Side chains at the interface between a nanobody and a peroxiredoxin

The target is a bacterial thioredoxin-dependent peroxiredoxin: MAQVQLKPGDQAPDFETLDENNQKVRLSDFRGKKVVLYFYPKDETRGCTVQACGFRDSYPQVQEKNAVVLGVSPDDAESHKAFKANHELPFPLLVDTDHAIHDLYGTWGERKRPDSDETFMGVLRSHFVIDEDGKVVDAKYRVAPEESPELSIGAL

The starting nanobody, numbered sequentially along its chain, is: QVQLQESGGGLVQPGGSLRLSCAASGFTDHNYTMGWVRQAPGEGREWVSAINVRYGLTYYADSVKGRFTIARDNVKNTLYLLMDSLKSDDTAVYYCARYKRGKNPKYGYKDYWGQGTQVTVSS

Modelled complex:
């Protein structure tokens, strides 16, 4: 099965899921704002915390550019709510426990274990910058957690 | 059925302030955007402001940014437009509207409208 790989100019796939408060949300609810949609493996891990806190610390710049941030991982709403509270994240965290949204964006894929020939399927750390009408303007797959916020904001 | 009723319009001097209210009833979902559109005499409708109720995201026309504030009271199910530093060209009938979901609030289709309230700014 061919892996989805979004490019600038593509329409960002719409989806409906739950946020950290178990409330239904669609990507299209954010029309009129630019959206940084980012994908990360797991709440409370070091890299994922670095990425989320980077967006938090730059959030005034995000807002100044008429944008919002949405984070996506396979964790459930309870985990997201705790992660958001523990690090004072000012943006929604979205639930994708069956990786259906990851599949739409091509962010579920093969990863290699360190010091091994073994591979496994998991989240490819990624971010997408989406314009006010839902078109992708930037897409970065397999992005370093410390680089993702700056690169995302630079593409707003 | 969704019903929208505006109030709070009136006559005000330039530089003055006014608060419009929009009482909303009959909502059957919880994910909607509401907004304000105005129409001056002899003119087409001009979009003014919108708010996404769920996330509190606000949107303003350039002509009103910094002077107008949109707000929502979710308990009372009431939309407000706080208008400061009013000018004569703000004179219009102001309509409250609900947007069809998933559209850009600036030019997205509005599926419900109120009857309007007159705002007159007179020097």
């Amino acid at each position: 099965m061919a892996q989805v790989q979004l490019k600038p100019g593509d329409q960002a796939p719409d989806f409906e899921t739950l946020d950290e408060n178990n409330q239904k949300v669609r990507l299209s609810d954010f029309r009129g704002k630019k959206v940084v949609l980012y994908f990360y493996p797991k709440d409370e891990t070091r890299g994922c915390t670095v990425q989320a806190c980077g967006f938090r610390d730059s959030y005034p710049q995000v807002q100044e550019k008429n944008a919002v941030v949405l984070g996506v991982s396979p964790d459930d709403a309870e985990s997201h709510k705790a992660f958001k509270a523990n690090h004072e994240l000012p943006f929604p965290l979205l639930v994708d426990t069956d990786h259906a949204i990851h599949d739409l964006y091509g962010t579920w894929g093969e990863r290699k274990r360190p010091d091994s020939d073994e591979t496994f399927m998991g989240v490819l750390r990624s971010h997408f910058v989406i314009d006010e009408d839902g078109k992708v303007v930037d897409a970065k797959y397999r992005v370093a957690p410390e680089e993702s916020p700056e690169l995302s904001i630079g593409a707003l | 059925q969704v019903q929208l009723q505006e109030s709070g319009g009136g006559l005000v001097q330039p530089g003055g302030s006014l608060r419009l209210s929009c009482a909303a009833s009959g909502f059957t979902d919880h994910n909607y955007t509401m907004g304000w559109v105005r129409q001056a005499p002899g003119e087409g409708r001009e979009w003014v402001s919108a708010i996404n109720v769920r996330y509190g995201l606000t949107y303003y026309a350039d002509s009103v940014k910094g002077r107008f504030t949109i707000a929502r009271d979710n308990v009372k199910n009431t939309l407000y437009l706080l208008m400061d530093s009013l000018k004569s060209d703000d004179t219009a009938v102001y309509y409250c509207a609900r947007y069809k979901r998933g559209k850009n609030p600036k030019y997205g289709y509005k599926d419900y409208w109120g009857q309007g309230t007159q705002v007159t700014v007179s020097s």

All structures and binding outcomes here are computed predictions, and none has been tested by experiment.

Trial 1 makes R54L/R101Y in the starting nanobody, our first working design, and the result is expected to be a much weaker binder. In CDR2, R54 lies against target Q23 and hydrogen bonds to the backbone of target K24. In CDR3, R101 forms a salt bridge with target D29 while resting against the like-charged target R26. Leucine cannot make that hydrogen bond, tyrosine cannot make the salt bridge, and the variant has no reliable placement on the target. Either loss could be responsible.

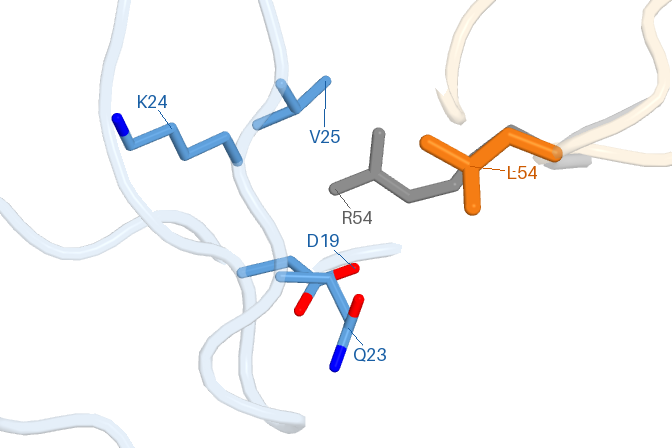
R54L overlaid on the earlier pose, with the old side chain gray, the new one orange and target D19, Q23, K24 and V25 blue. In every panel, a dashed line is a polar contact in that particular model; only those that persist from model to model count as bonds in the text.

Trial 2, N52F in CDR2, is also expected to give a much weaker binder. N52 only grazes target D29, and with phenylalanine the model finds no convincing complex. So small a contact does not explain so large an effect.

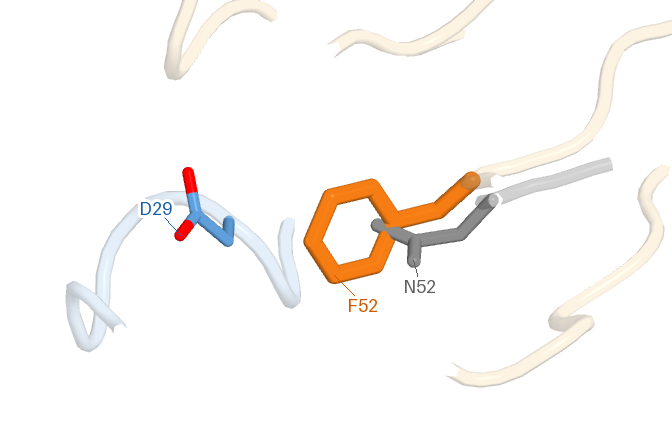
N52F beside target D29.

Trial 3 places H30D in CDR1, and a stronger binder is expected. H30 has no stable contact, whereas D30 brushes target Q23, and binder N104 now settles against target G32. The new contact at position 30 is marginal, so the benefit may be indirect. H30D enters the working design.

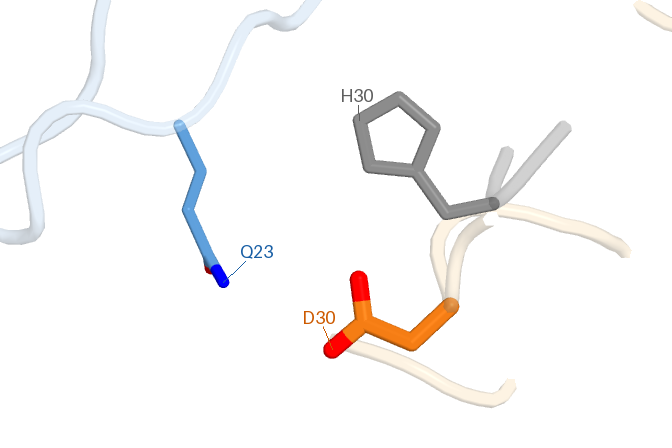
H30D beside target Q23.

Trial 4, M34L/N52F, is expected to bind about as well as the working design. Position 34 in CDR1 stays out of the interface, but F52 now lies against target D29 and F30, so the ring can fit in this background. Binder R101 gains a salt bridge to target E16 and packing against D29, while binder N31 loses its hydrogen bond to that same D29. Gains and losses may cancel, and the pair is not kept.

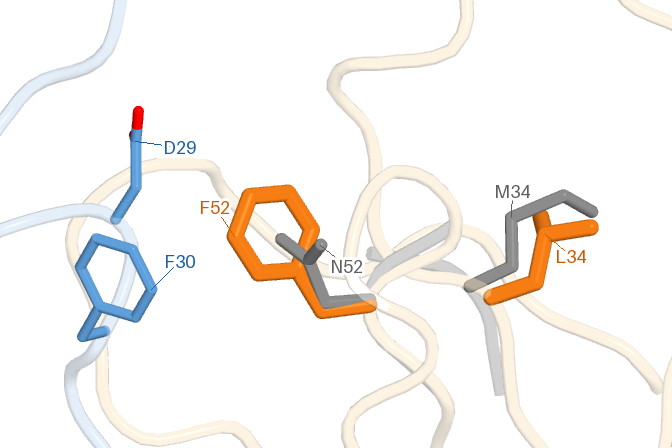
M34L/N52F with target D29 and F30.

With T58P/R101G, trial 5 is expected to yield a far weaker binder. The backbone of T58 in CDR2 hydrogen bonds to target K33, and proline, which restricts the backbone and lacks an amide hydrogen, could disturb that bond. Glycine removes the side chain that pairs with target D29. No dependable complex remains to show which matters more.

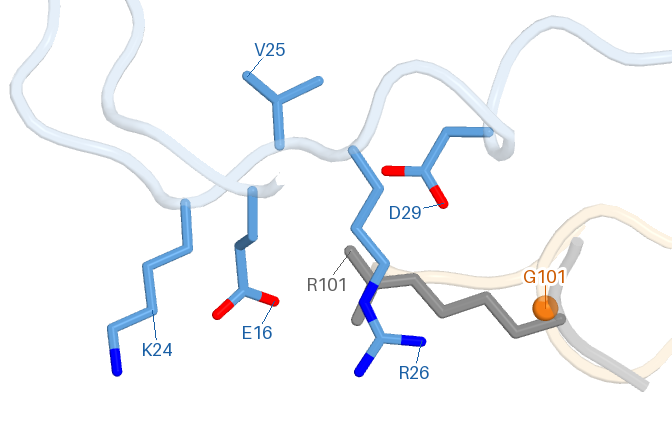
R101G overlaid on the earlier pose, with target E16, K24, V25, R26 and D29.

Trial 6 tests N104L in CDR3, and the expectation is a much weaker binder. N104 sits against target G32 and hydrogen bonds to target D133. Leucine is similar in size but nonpolar, and the variant cannot be placed with confidence. This suggests that the amide matters beside the target's carboxylate.

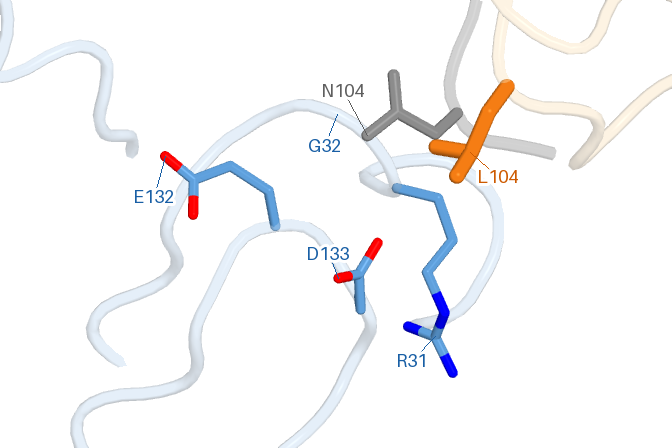
N104L with target R31, G32, E132 and D133.

In trial 7, L57F/R101D is expected to make a far weaker binder. L57 in CDR2 nestles among target F30, K33 and V68, where a ring may be too bulky. Aspartate at 101 would face target D29 with a like charge. Both explanations are tentative, since the mutations come together and leave no trustworthy pose.

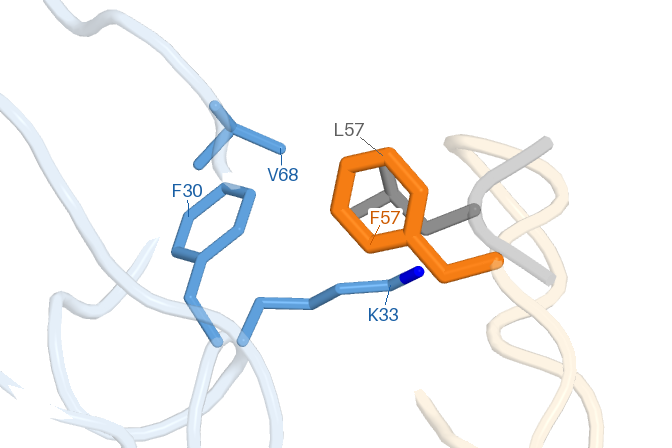
L57F with target F30, K33 and V68.

Trial 8 combines M34L/K110Y and is expected to produce a stronger binder. Neither position 34 nor position 110 in CDR3 makes steady contact before or after, but binder Y107 now leans on target D133 as well as hydrogen bonding to it. The pair may influence how the loops sit, though neither mutation can be credited alone. Both join H30D in the working design.

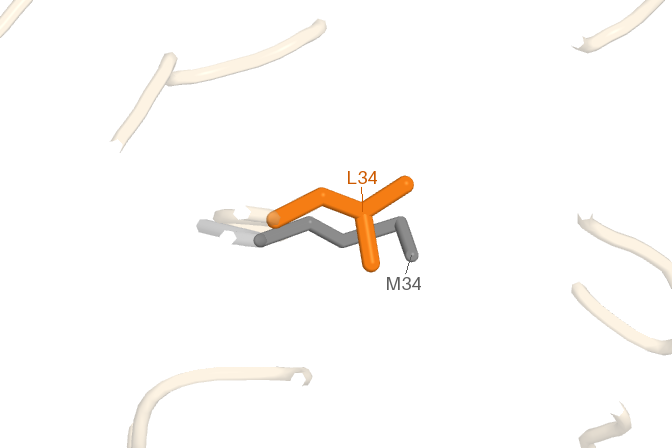
M34L, with no target residue near enough to draw.

Trial 9 is R54K alone, expected to be a much weaker binder. Lysine keeps the positive charge, yet the model no longer settles on a complex. Charge therefore seems insufficient here. Arginine's longer reach and flat guanidinium group probably suit the contact with target Q23 and the hydrogen bond to the target K24 backbone.

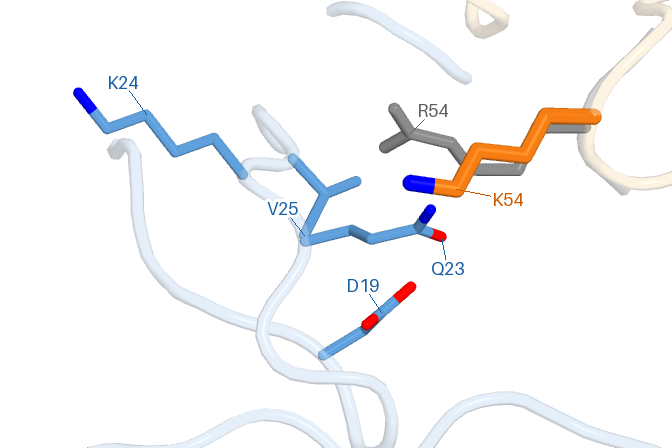
R54K overlaid on the earlier pose, with target D19, Q23, K24 and V25.

Trial 10 brings G102A/Y107F into CDR3, and a much weaker binder is again expected. G102 skims target S28 and R31, and alanine may crowd that spot or restrict the loop. Phenylalanine lacks the hydroxyl with which Y107 can bond to target D133. The variant's placement is uncertain, and the two effects cannot be separated.

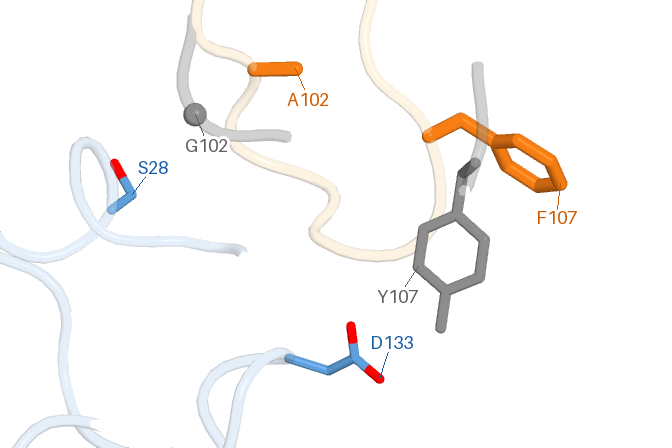
G102A/Y107F overlaid on the earlier pose, with target S28 and D133.

The variant in trial 11, N52F/Y99L, is expected to be a stronger binder. N52 has no steady contact at this stage, whereas F52 rests against target D29 and F30, plausibly covering more of that short helix. Position 99 in CDR3 stays off the target. Binder N104 and Y107 lose their packing against target G32 and D133, respectively, but keep their hydrogen bonds. N52F has now appeared in a weaker, an unchanged and a stronger predicted binder, so its value seems to depend on the surrounding sequence. Both mutations are carried forward.

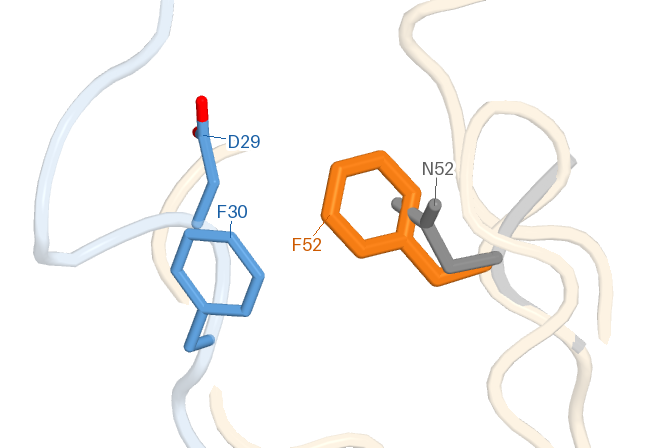
N52F with target D29 and F30.

Trial 12, N31D/F52T, is expected to give a far weaker binder. T52 only grazes target D29, giving up the ring's packing. In CDR1, D31 gains a salt bridge to target R26 but also approaches the negative target D29. Binder R54 trades its hydrogen bond to the target K24 backbone for a backbone bond with target Q23 and comes near the positive R26, while binder R101 loses its salt bridge to target E16. A new charge pair must be weighed against everything that shifts around it.

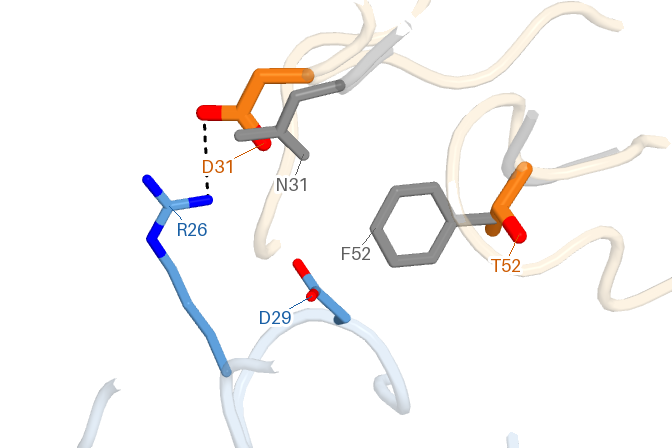
N31D/F52T with target R26 and D29, the old binder overlaid on the new pose.

For trial 13, F52L/Y55F in CDR2, a weaker binder is expected. L52 still meets target F30 but no longer D29. F55 keeps the tyrosine's contacts with target V25, F30 and P92 but loses its hydrogen bond to target D19. The surviving hydrophobic contacts may explain why the decline is moderate.

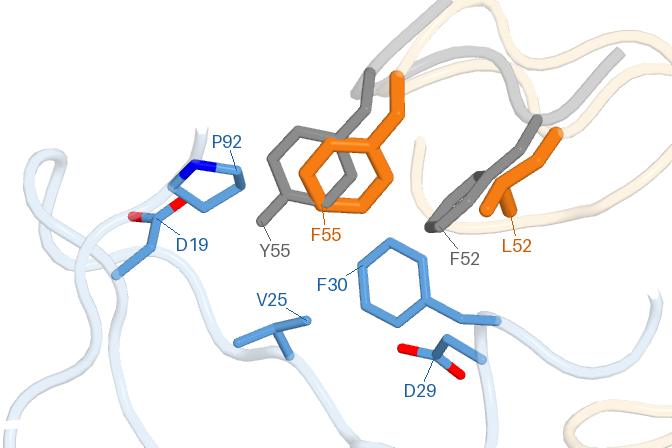
F52L/Y55F with target D19, V25, D29, F30 and P92.

Trial 14 makes G102A/N104I, expected to be a much weaker binder. Alanine adds bulk where glycine lightly meets target S28, D29 and R31, and isoleucine's side chain cannot hydrogen bond to target D133. No reliable complex emerges, as with the earlier changes at these positions.

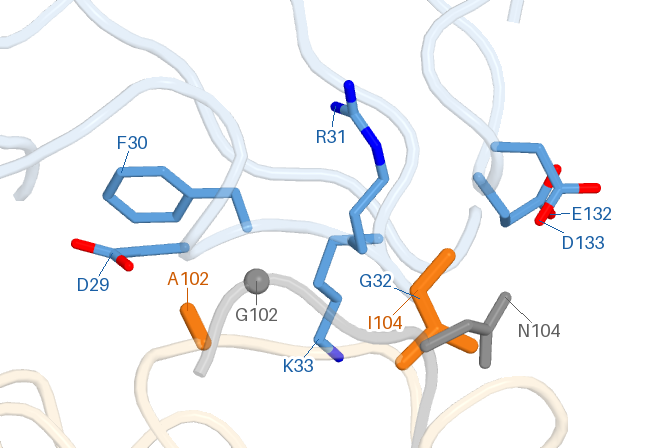
G102A/N104I overlaid on the earlier pose, with target D29, F30, R31, G32, K33, E132 and D133.

In trial 15, N104M/Y107H is expected to yield a weaker binder. M104 lies along target E132 and D133, H107 makes no lasting contact, and neither retains a hydrogen bond to D133. Flexible methionine may partly compensate through packing, as may a new contact of binder R101 against target D29.

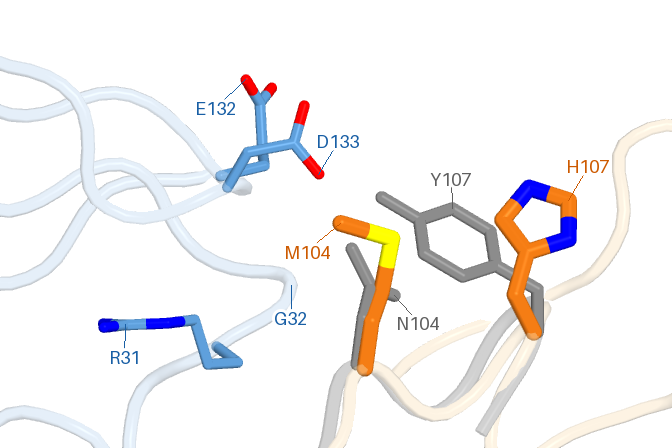
N104M/Y107H with target R31, G32, E132 and D133.

Trial 16 introduces P105N in CDR3, and this is expected to be a far weaker binder. P105 has only glancing contact with target R31 and G32, yet the variant finds no convincing placement. Proline's rigid ring may help shape the loop that presents binder N104 and Y107.

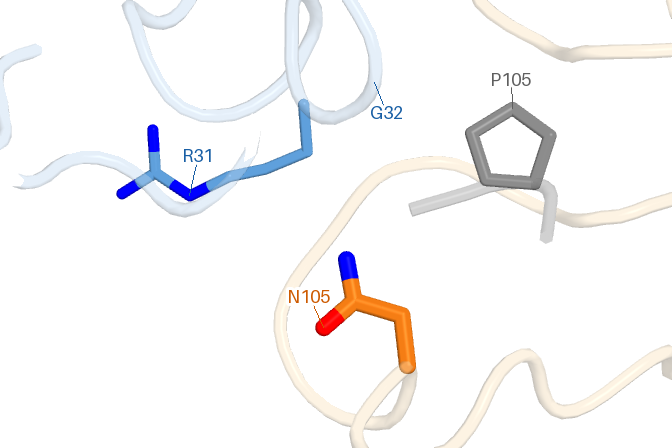
P105N overlaid on the earlier pose, with target R31 and G32.

Trial 17, R54K/L57E, is likewise expected to give a much weaker binder. The model cannot place it securely. Glutamate would put a charge where leucine lies against target F30 and K33, but R54K alone was enough for a large predicted loss earlier, so the effect of L57E is unresolved.

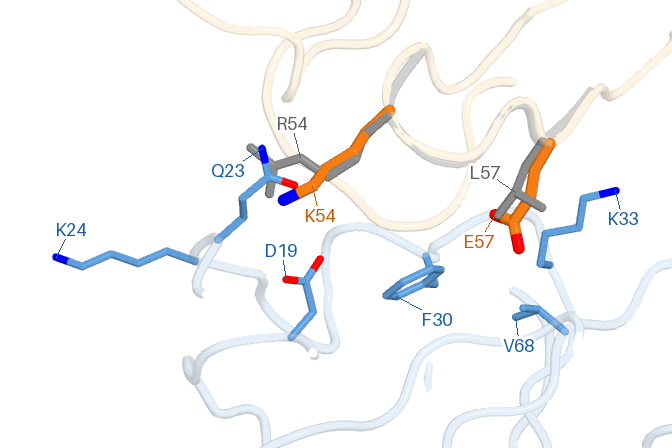
R54K/L57E overlaid on the earlier pose, with target D19, Q23, K24, F30, K33 and V68.

From P105T, in trial 18, a much weaker binder is expected. T105 brushes target R31 and G32 just as proline does, binder R101 gains packing against target D29, and binder N104 gains a hydrogen bond to the target E132 backbone. These contacts do not explain the decline, though a role for proline in loop shape would fit both substitutions at 105.

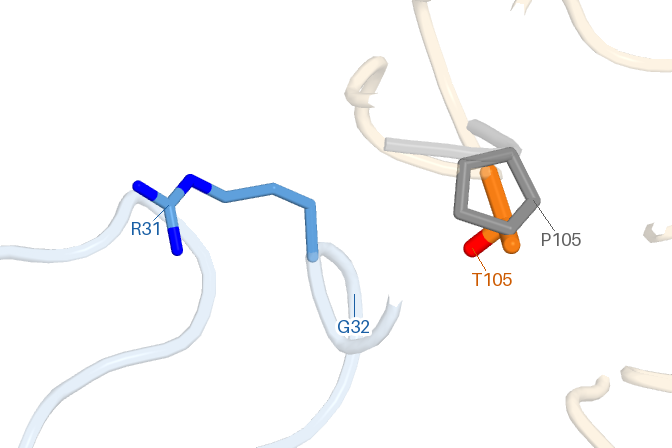
P105T with target R31 and G32.

The best design overall is the working design from trial 11, carrying H30D/M34L/N52F/Y99L/K110Y. Its interface is modelled with confidence, and it is expected to be a much stronger binder than the start.

Its sequence is: QVQLQESGGGLVQPGGSLRLSCAASGFTDDNYTLGWVRQAPGEGREWVSAIFVRYGLTYYADSVKGRFTIARDNVKNTLYLLMDSLKSDDTAVYYCARLKRGKNPKYGYYDYWGQGTQVTVSS

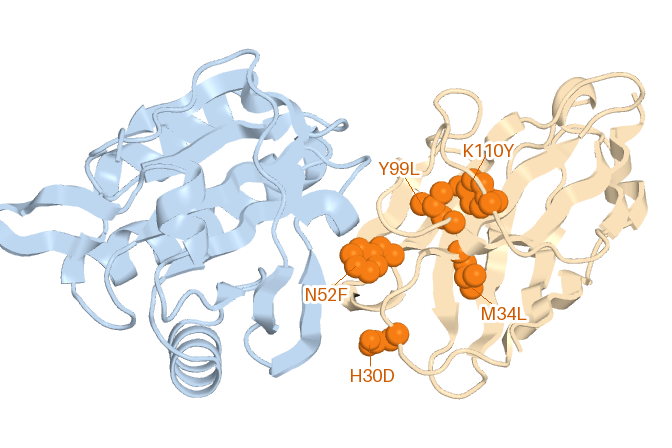
The final complex, with the target pale blue, the binder pale orange and side chains that differ from the start as orange spheres.

Against this target, the predictions favor a CDR2 that surrounds target F30 with hydrophobic side chains: Y55, L57 and, in a suitable background, F52. Polar contacts border this patch, with Y55 bonding to target D19, arginine at 54 to the target K24 backbone, and the T58 backbone to target K33. Binder Y59 rests against target G32 and K33. In CDR3, the predictions favor arginine at 101 to pair with target E16 and D29, and the hydrogen bond donors N104 and Y107 facing target D133. They also favor keeping binder G102 and P105, along with D30, L34, L99 and Y110, although these touch the target little or not at all.

The clearest changes to avoid, each predicted to weaken binding on its own, are lysine at 54, leucine at 104, and asparagine or threonine at 105. Paired mutations also argue, less directly, against removing the positive charge at 101, dropping the hydroxyl at 55 or 107, placing a ring or a charge at 57, or introducing aspartate at 31, proline at 58 or alanine at 102.